User: Which surface of this SCP2 domain-containing protein from Bacillota does the nanobody cover?

Target: MTPDGATGSVTADDLTAILEDFKERANENRIVRKMLKDWTRNIQVTATDLGRVWTIVVDNGTVLRIAAGPVEPRHVHIQSDAEALAGIFRGEKNPVEEFSKGNLKFTGSARDEMRIDAVIQYIWDD

Starting nanobody: QVQLQESGGGLVQPGGSLRLSCAASGTTIIYHLMGWYRQAPGKERELVASIVGTALPYYAESVEGRFTISRDNVKNTLYLQMNSLKPEDTAMYYCRDSRTRSWGQGTQVTVSS

Predicted starting complex, target first:
């Protein structure tokens, strides 16, 4: 059983753990913290095949928490199947490529979408 | 296949300016995390500046206020404008595309009185 191929399907608990790890990495990354300064957003993440929702709550440079379910107001909505979301937040899949394949939908401002993509790139740059 | 080609290095006096270019081919860099790194003899390679999409650029403390990173999306080219150059800026400068994990071969900058 290999780390990359160990899961046959991604569960809601897997995604929670992945998002919590992503939060920790974002908060420890000096460049990401500078990039998120003065930026407060609720980023809703929906795993369409699981029917489950999380919200990444960002408050002025800090990812405060990964909430179970929606948090208002919603500034950004990222929708995809659980496998794609897991790959994206682990830095294994490119969000732009998943979008172009029709596997991922972004809803929100283009500027916010670009910032989220940038954050992901900085977190997994290494 | 992705290729990054740096140019614009050279010998310059302290206080002078240089503009480095990094022409990219085999990929479109507009949304990629792009960076300039430098390595002086006997030292580790360090990040100098980076840019991604429309986010504010990042600069190392040692160059902030003196260097400006920018990108021309039509030419698919990354730039580093280096002003008020100091002898400690002497290094080989490398372009990196983090999305594709690609490096250029580097361009030498030498600041000498």
């Amino acid at each position: 059983m290999t780390p990359d191929g160990a899961t046959g399907s991604v569960t809601a608990d897997d995604l929670t753990a992945i998002l919590e790890d992503f939060k920790e990495r974002a908060n420890e990354n000096r460049i990401v913290r500078k990039m998120l300064k003065d930026w407060t957003r609720n980023i809703q993440v929906t795993a369409t095949d699981l029917g489950r929702v999380w919200t990444i709550v960002v408050d002025n440079g800090t990812v405060l928490r990964i909430a179970a379910g929606p948090v208002e107001p919603r500034h950004v909505h990222i929708q995809s199947d659980a496998e794609a979301l897991a790959g994206i937040f682990r830095g294994e899949k490119n969000p732009v490529e998943e979008f172009s394949k029709g596997n991922l939908k972004f809803t929100g401002s283009a500027r916010d979408e670009m910032r989220i993509d940038a954050v992901i790139q900085y977190i997994w740059d290494d | 296949q992705v290729q990054l080609q740096e140019s614009g290095g050279g010998l310059v006096q302290p206080g002078g300016s240089l503009r480095l270019s990094c022409a990219a081919s085999g990929t479109t860099i507009i949304y990629h995390l792009m960076g300039w790194y430098r390595q002086a003899p006997g030292k580790e390679r360090e990040l100098v500046a980076s840019i991604v999409g429309t986010a504010l650029p990042y600069y190392a403390e040692s160059v902030e206020g003196r260097f400006t990173i920018s990108r021309d999306n039509v030419k698919n080219t990354l730039y580093l404008q280096m002003n008020s150059l100091k002898p400690e800026d002497t290094a080989m400068y490398y372009c990196r595309d983090s999305r594709t994990r690609s490096w250029g071969q580097g361009t030498q900058v030498t600041v000498s009185s």

Reply: A mostly helical face, including target I31, K34, M114, A118, Q121 and Y122, plus loop residues N94 and D125. Numbering is sequential along each chain, without an antibody scheme. All structures and effects on binding here are computed, not measured. Each round mutates the best design so far, called the reference.

User: What is the expected outcome of G to N at position 53, in CDR2?

Reply: G53 has no steady target contact. Binding probably improves, making this the reference. N53 rests against target M114, so the gain likely comes from adding a side chain where there was none.

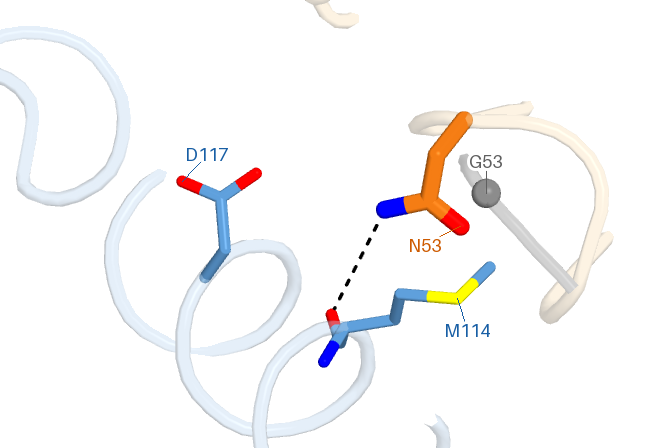
G to N at position 53 near target M114 and D117, with the old residue gray, the new orange and the target's residues blue. Only one of the repeated predictions is pictured each time, with dashes for its possible hydrogen bonds; the text goes by what most predictions agree on, which may be fewer bonds.

User: Suppose we introduce L to Y at position 56 and Y to W at position 58. What happens?

Reply: L56 touches target M35 and R115; Y58 hydrogen-bonds to target R30 and contacts I31 and K34. Binding would probably weaken, so the reference stays. Y56 adds target M114, A118 and a hydrogen bond to R111's backbone, but W58 keeps only I31, and binder R96 loses its salt bridge with target D125. Those losses may outweigh the gains.

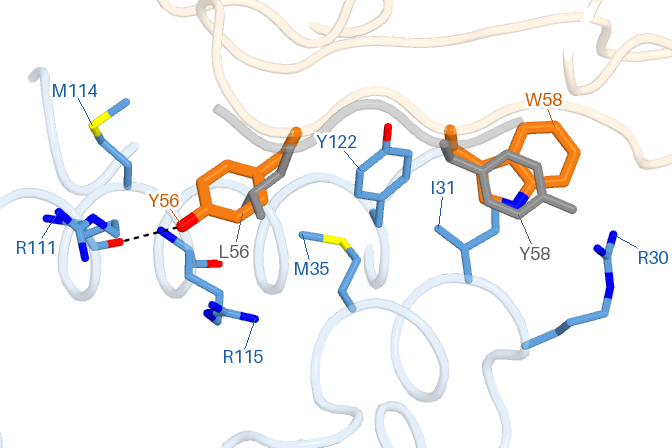
L to Y at position 56 and Y to W at position 58, with target R30, I31, M35, R111, M114 and R115.

User: I can only afford improvements. Does V to A at position 52 with A to S at position 55 qualify?

Reply: V52 lies against target A118 and Y122, and A55 against M114. The pair doesn't qualify: predicted binding is flat. A52 keeps only A118 and S55 has no lasting contact, suggesting the lost packing contributes little.

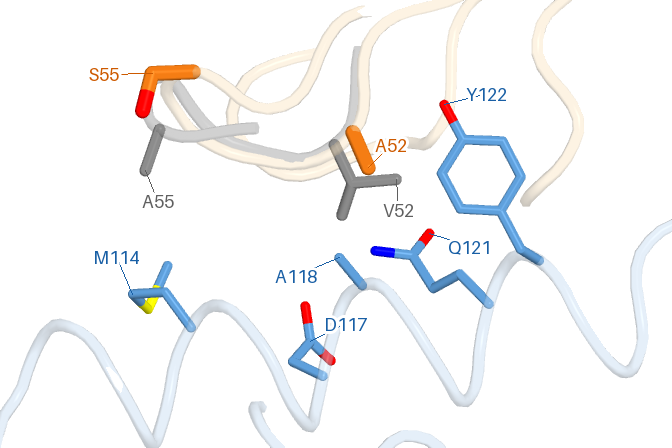
V to A at position 52 and A to S at position 55, near target M114, A118 and Y122.

User: What should I expect from L to G at position 33 and N to L at position 53?

Reply: L33, in CDR1, nestles against target Q121, Y122 and D125, and its backbone hydrogen-bonds to Q121; N53 touches M114. Binding probably drops sharply, so neither is kept. No reliable pose emerges. Glycine may leave a gap and loosen the backbone, though either mutation could be responsible.

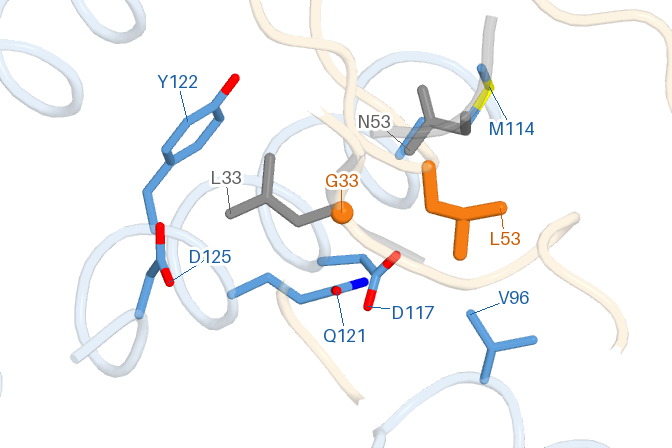
L to G at position 33 and N to L at position 53, overlaid on the earlier pose near target M114, Q121 and Y122.

User: Suppose we make Y to N at position 31 and L to F at position 56?

Reply: Binder Y31 touches target V96 and bonds through its backbone to Q121; L56 meets M35 and R115. Binding would likely improve, and both enter the reference. N31 keeps the backbone bond, while F56 adds target R111 and M114. A flat ring plausibly suits methionines and the greasy stems of arginines, though the mutations aren't separated.

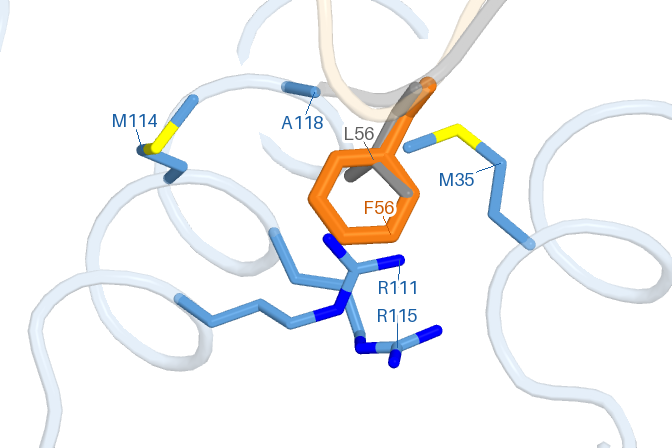
L to F at position 56, among target M35, R111, M114 and R115.

User: Is L to K at position 33 with S to G at position 98 worth paying for?

Reply: L33 contacts target Q121, Y122 and D125; S98, in CDR3, hydrogen-bonds to D125. No: predicted binding is about level, and the reference stands. K33 keeps the Q121 bond and touches Y122 and D125, and it bonds to the backbone of D125 and D126. G98 makes a backbone bond with D126. Binder R99 switches its salt bridge from target E97 to D125, and binder F56 loses M35, so gains and losses may cancel.

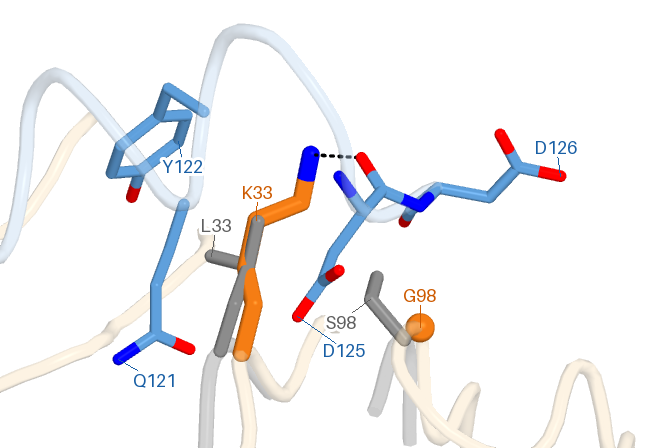
L to K at position 33 and S to G at position 98, beside target Y122, D125 and D126.

User: What is the expected outcome of T to P at position 54 and A to L at position 55?

Reply: T54 has no stable contact, and A55 touches target M114. Probably improved binding, and both join the reference. L55 covers target R111 and M114, while P54 only grazes M114; binder V52 loses Y122. Leucine may bury more surface, and proline may stiffen the loop.

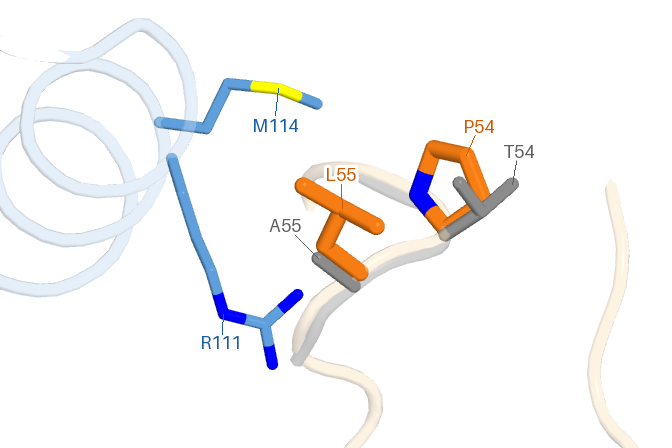
T to P at position 54 and A to L at position 55, by target R111 and M114.

User: Suppose we introduce F to L at position 56 and R to T at position 96?

Reply: F56 spans target M35, R111, M114 and R115; R96 now just brushes D125 and D126. Binding would probably weaken greatly, so both are dropped. L56 retains only M35 and R115, and T96 has no steady contact. Reduced packing and lost positive charge near the aspartates could both matter.

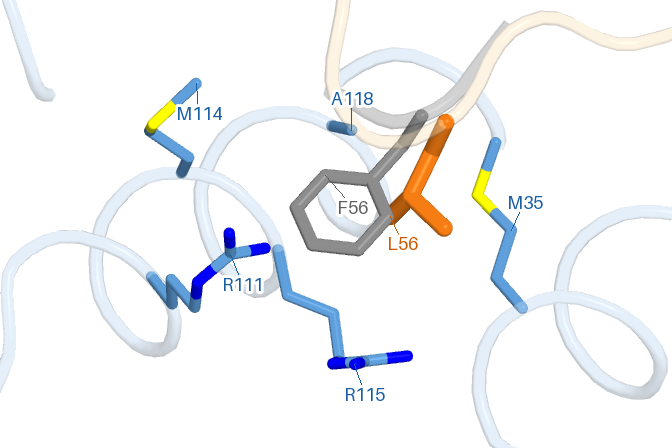
F to L at position 56, with target M35, R111, M114 and R115.

User: Does L to F at position 33 with S to D at position 50 make my budget?

Reply: L33 sits against target Q121, Y122 and D125; S50 touches and hydrogen-bonds to Y122. It doesn't: predicted binding falls steeply, with no trustworthy pose. A rigid ring and a partly buried charge might each fit poorly beside Y122.

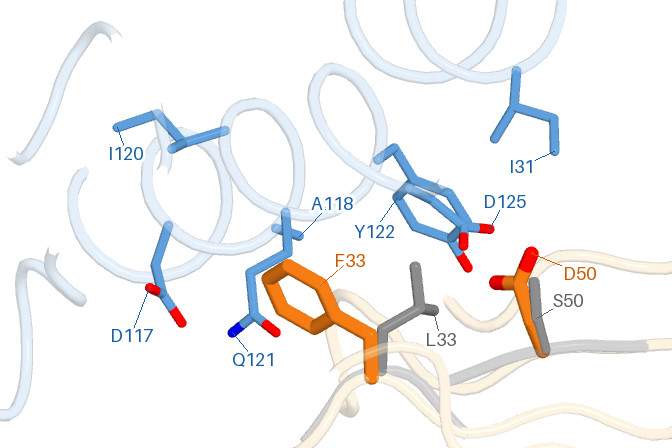
L to F at position 33 and S to D at position 50, placed on the earlier pose near target Q121, Y122 and D125.

User: What is expected from S to T at position 98?

Reply: S98 hydrogen-bonds to target D125. Probably diminished binding, so serine stays. T98 touches D125 without that bond; its extra methyl may turn the hydroxyl away.

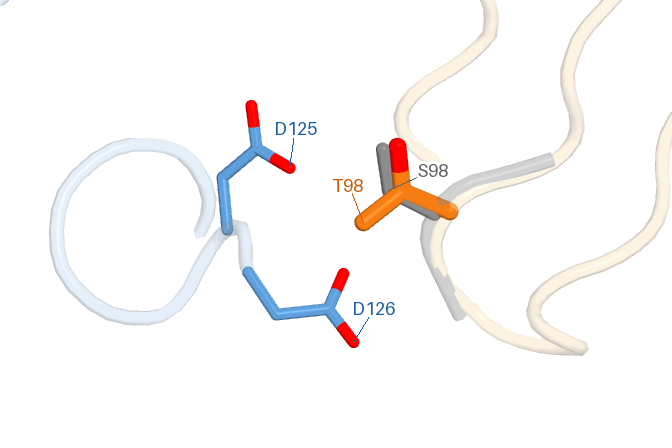
S to T at position 98, beside target D125 and D126.

User: Suppose we make L to D at position 55 and F to D at position 56?

Reply: Both cover target R111 and M114, and F56 also reaches M35 and R115. Binding would likely be much weaker, leaving the reference unchanged. D55 forms a salt bridge with R111, but D56 scarcely reaches M35. Binder N53 loses a bond to target M114's backbone, and binder E64 a salt bridge with K34. Despite its arginines, this patch seems to favor nonpolar cover.

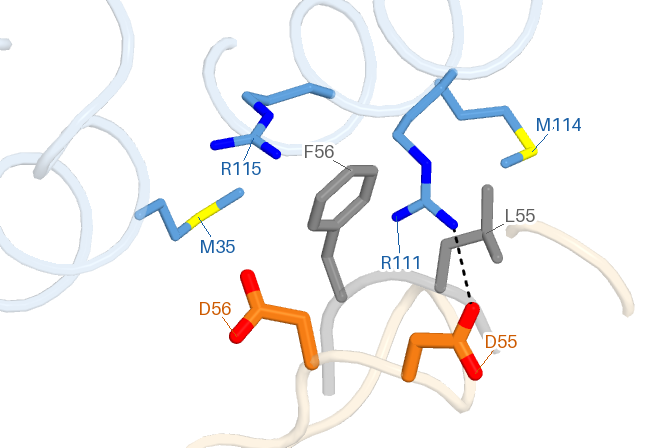
L to D at position 55 and F to D at position 56, facing target M35, R111, M114 and R115.

User: Would H to M at position 32 with L to Q at position 33 qualify as an improvement?

Reply: H32 skims target Q121; L33 contacts Q121, Y122 and D125. No: predicted binding is far lower, and the pose is uncertain. Glutamine may replace leucine's packing poorly, or methionine may disturb CDR1; no contacts are available to settle it.

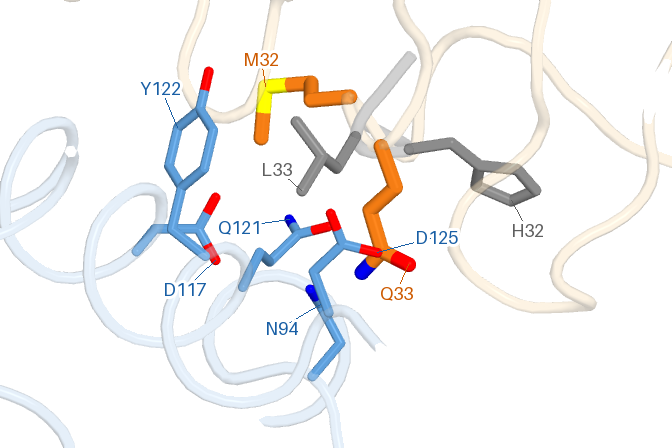
H to M at position 32 and L to Q at position 33, superimposed on the earlier pose near target Q121, Y122 and D125.

User: What is the likely outcome of L to F at position 33 and S to A at position 98?

Reply: Both meet target D125, and L33 also meets Q121 and Y122. Probably greatly diminished binding, so neither stays. F33 touches the same residues, but binder residues 31 and 33 lose their backbone bonds to Q121, and A98 cannot bond to D125 through its side chain. The ring may push CDR1 out of place.

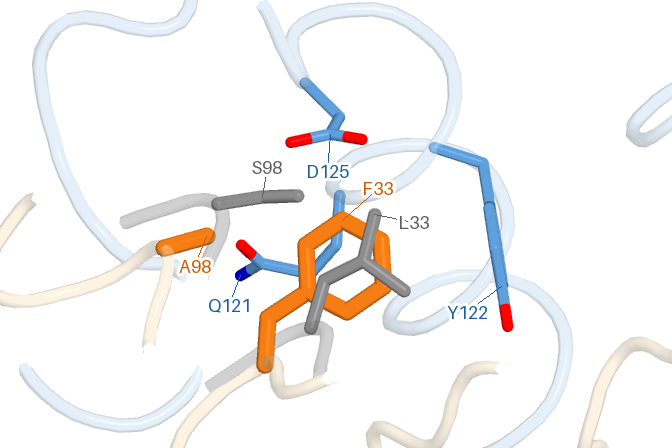
L to F at position 33 and S to A at position 98, with target Q121, Y122 and D125.

User: Suppose we introduce Y to I at position 58?

Reply: Y58 leans on target I31 and K34. Probably little change at all, so tyrosine remains. I58 keeps I31 and trades K34 for Y122, suggesting a ring isn't essential here.

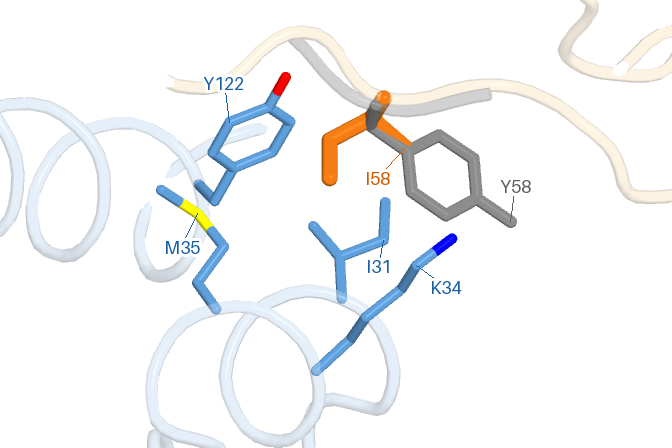
Y to I at position 58, near target I31, K34 and Y122.

User: Should my budget cover L to W at position 33 with R to D at position 101?

Reply: L33 fits against target Q121, Y122 and D125; R101 lightly touches D126. It shouldn't: predicted binding plunges, with no dependable pose. Tryptophan may be too bulky, and aspartate may repel the target's acidic tail.

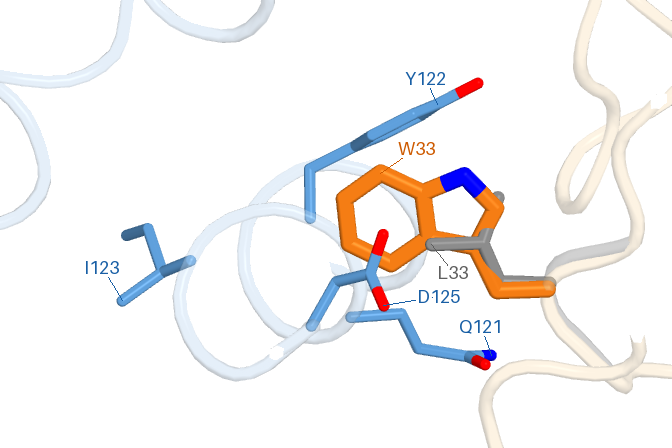
L to W at position 33, set on the earlier pose beside target Q121, Y122 and D125.

User: What is the expected outcome of L to Y at position 55 and Y to G at position 59?

Reply: L55 rests on target R111 and M114; Y59 hardly meets K34. Probably unchanged binding, so the reference holds. Y55 and G59 keep those same contacts, which may explain the tie.

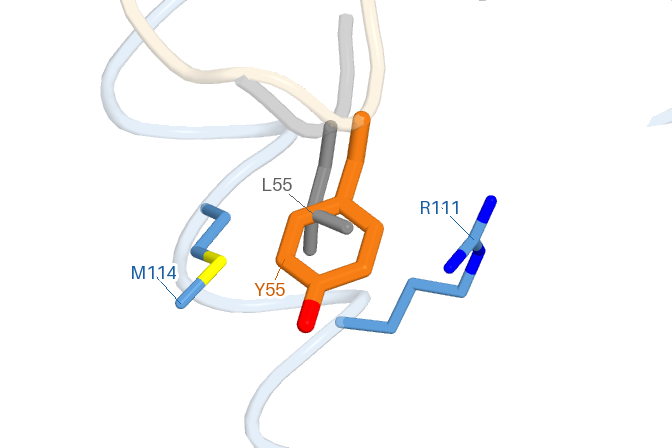
L to Y at position 55, against target R111 and M114.

User: Which design is best overall?

Reply: The one from round seven, carrying N31, N53, P54, L55 and F56. It has a confidently modelled interface and is predicted to bind far better than the start.

Final nanobody: QVQLQESGGGLVQPGGSLRLSCAASGTTIINHLMGWYRQAPGKERELVASIVNPLFPYYAESVEGRFTISRDNVKNTLYLQMNSLKPEDTAMYYCRDSRTRSWGQGTQVTVSS

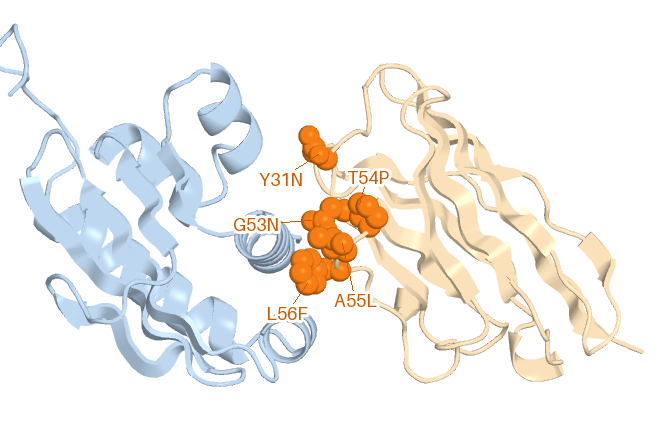
The final complex, with the target pale blue, the binder pale orange and side chains differing from the start as orange spheres.

User: What does this target want from a binder?

Reply: The predictions favor nonpolar cover over target M35, R111, M114 and R115: phenylalanine at binder position 56 and leucine or tyrosine at 55, with N53 bonding to M114's backbone. Aspartates at 55 and 56 together fare badly.

Around target Q121 and Y122, they favor backbone bonds from binder positions 31 and 33, serine at 50 and leucine at 33. Lysine at 33 is tolerated alongside G98, but every variant with glycine, glutamine or an aromatic there fares much worse, always with another mutation present.

Position 58 accepts tyrosine or isoleucine against target I31. Near target D125 and D126, the predictions favor serine over threonine at 98, and, less certainly, keeping the binder's arginines and avoiding added negative charge.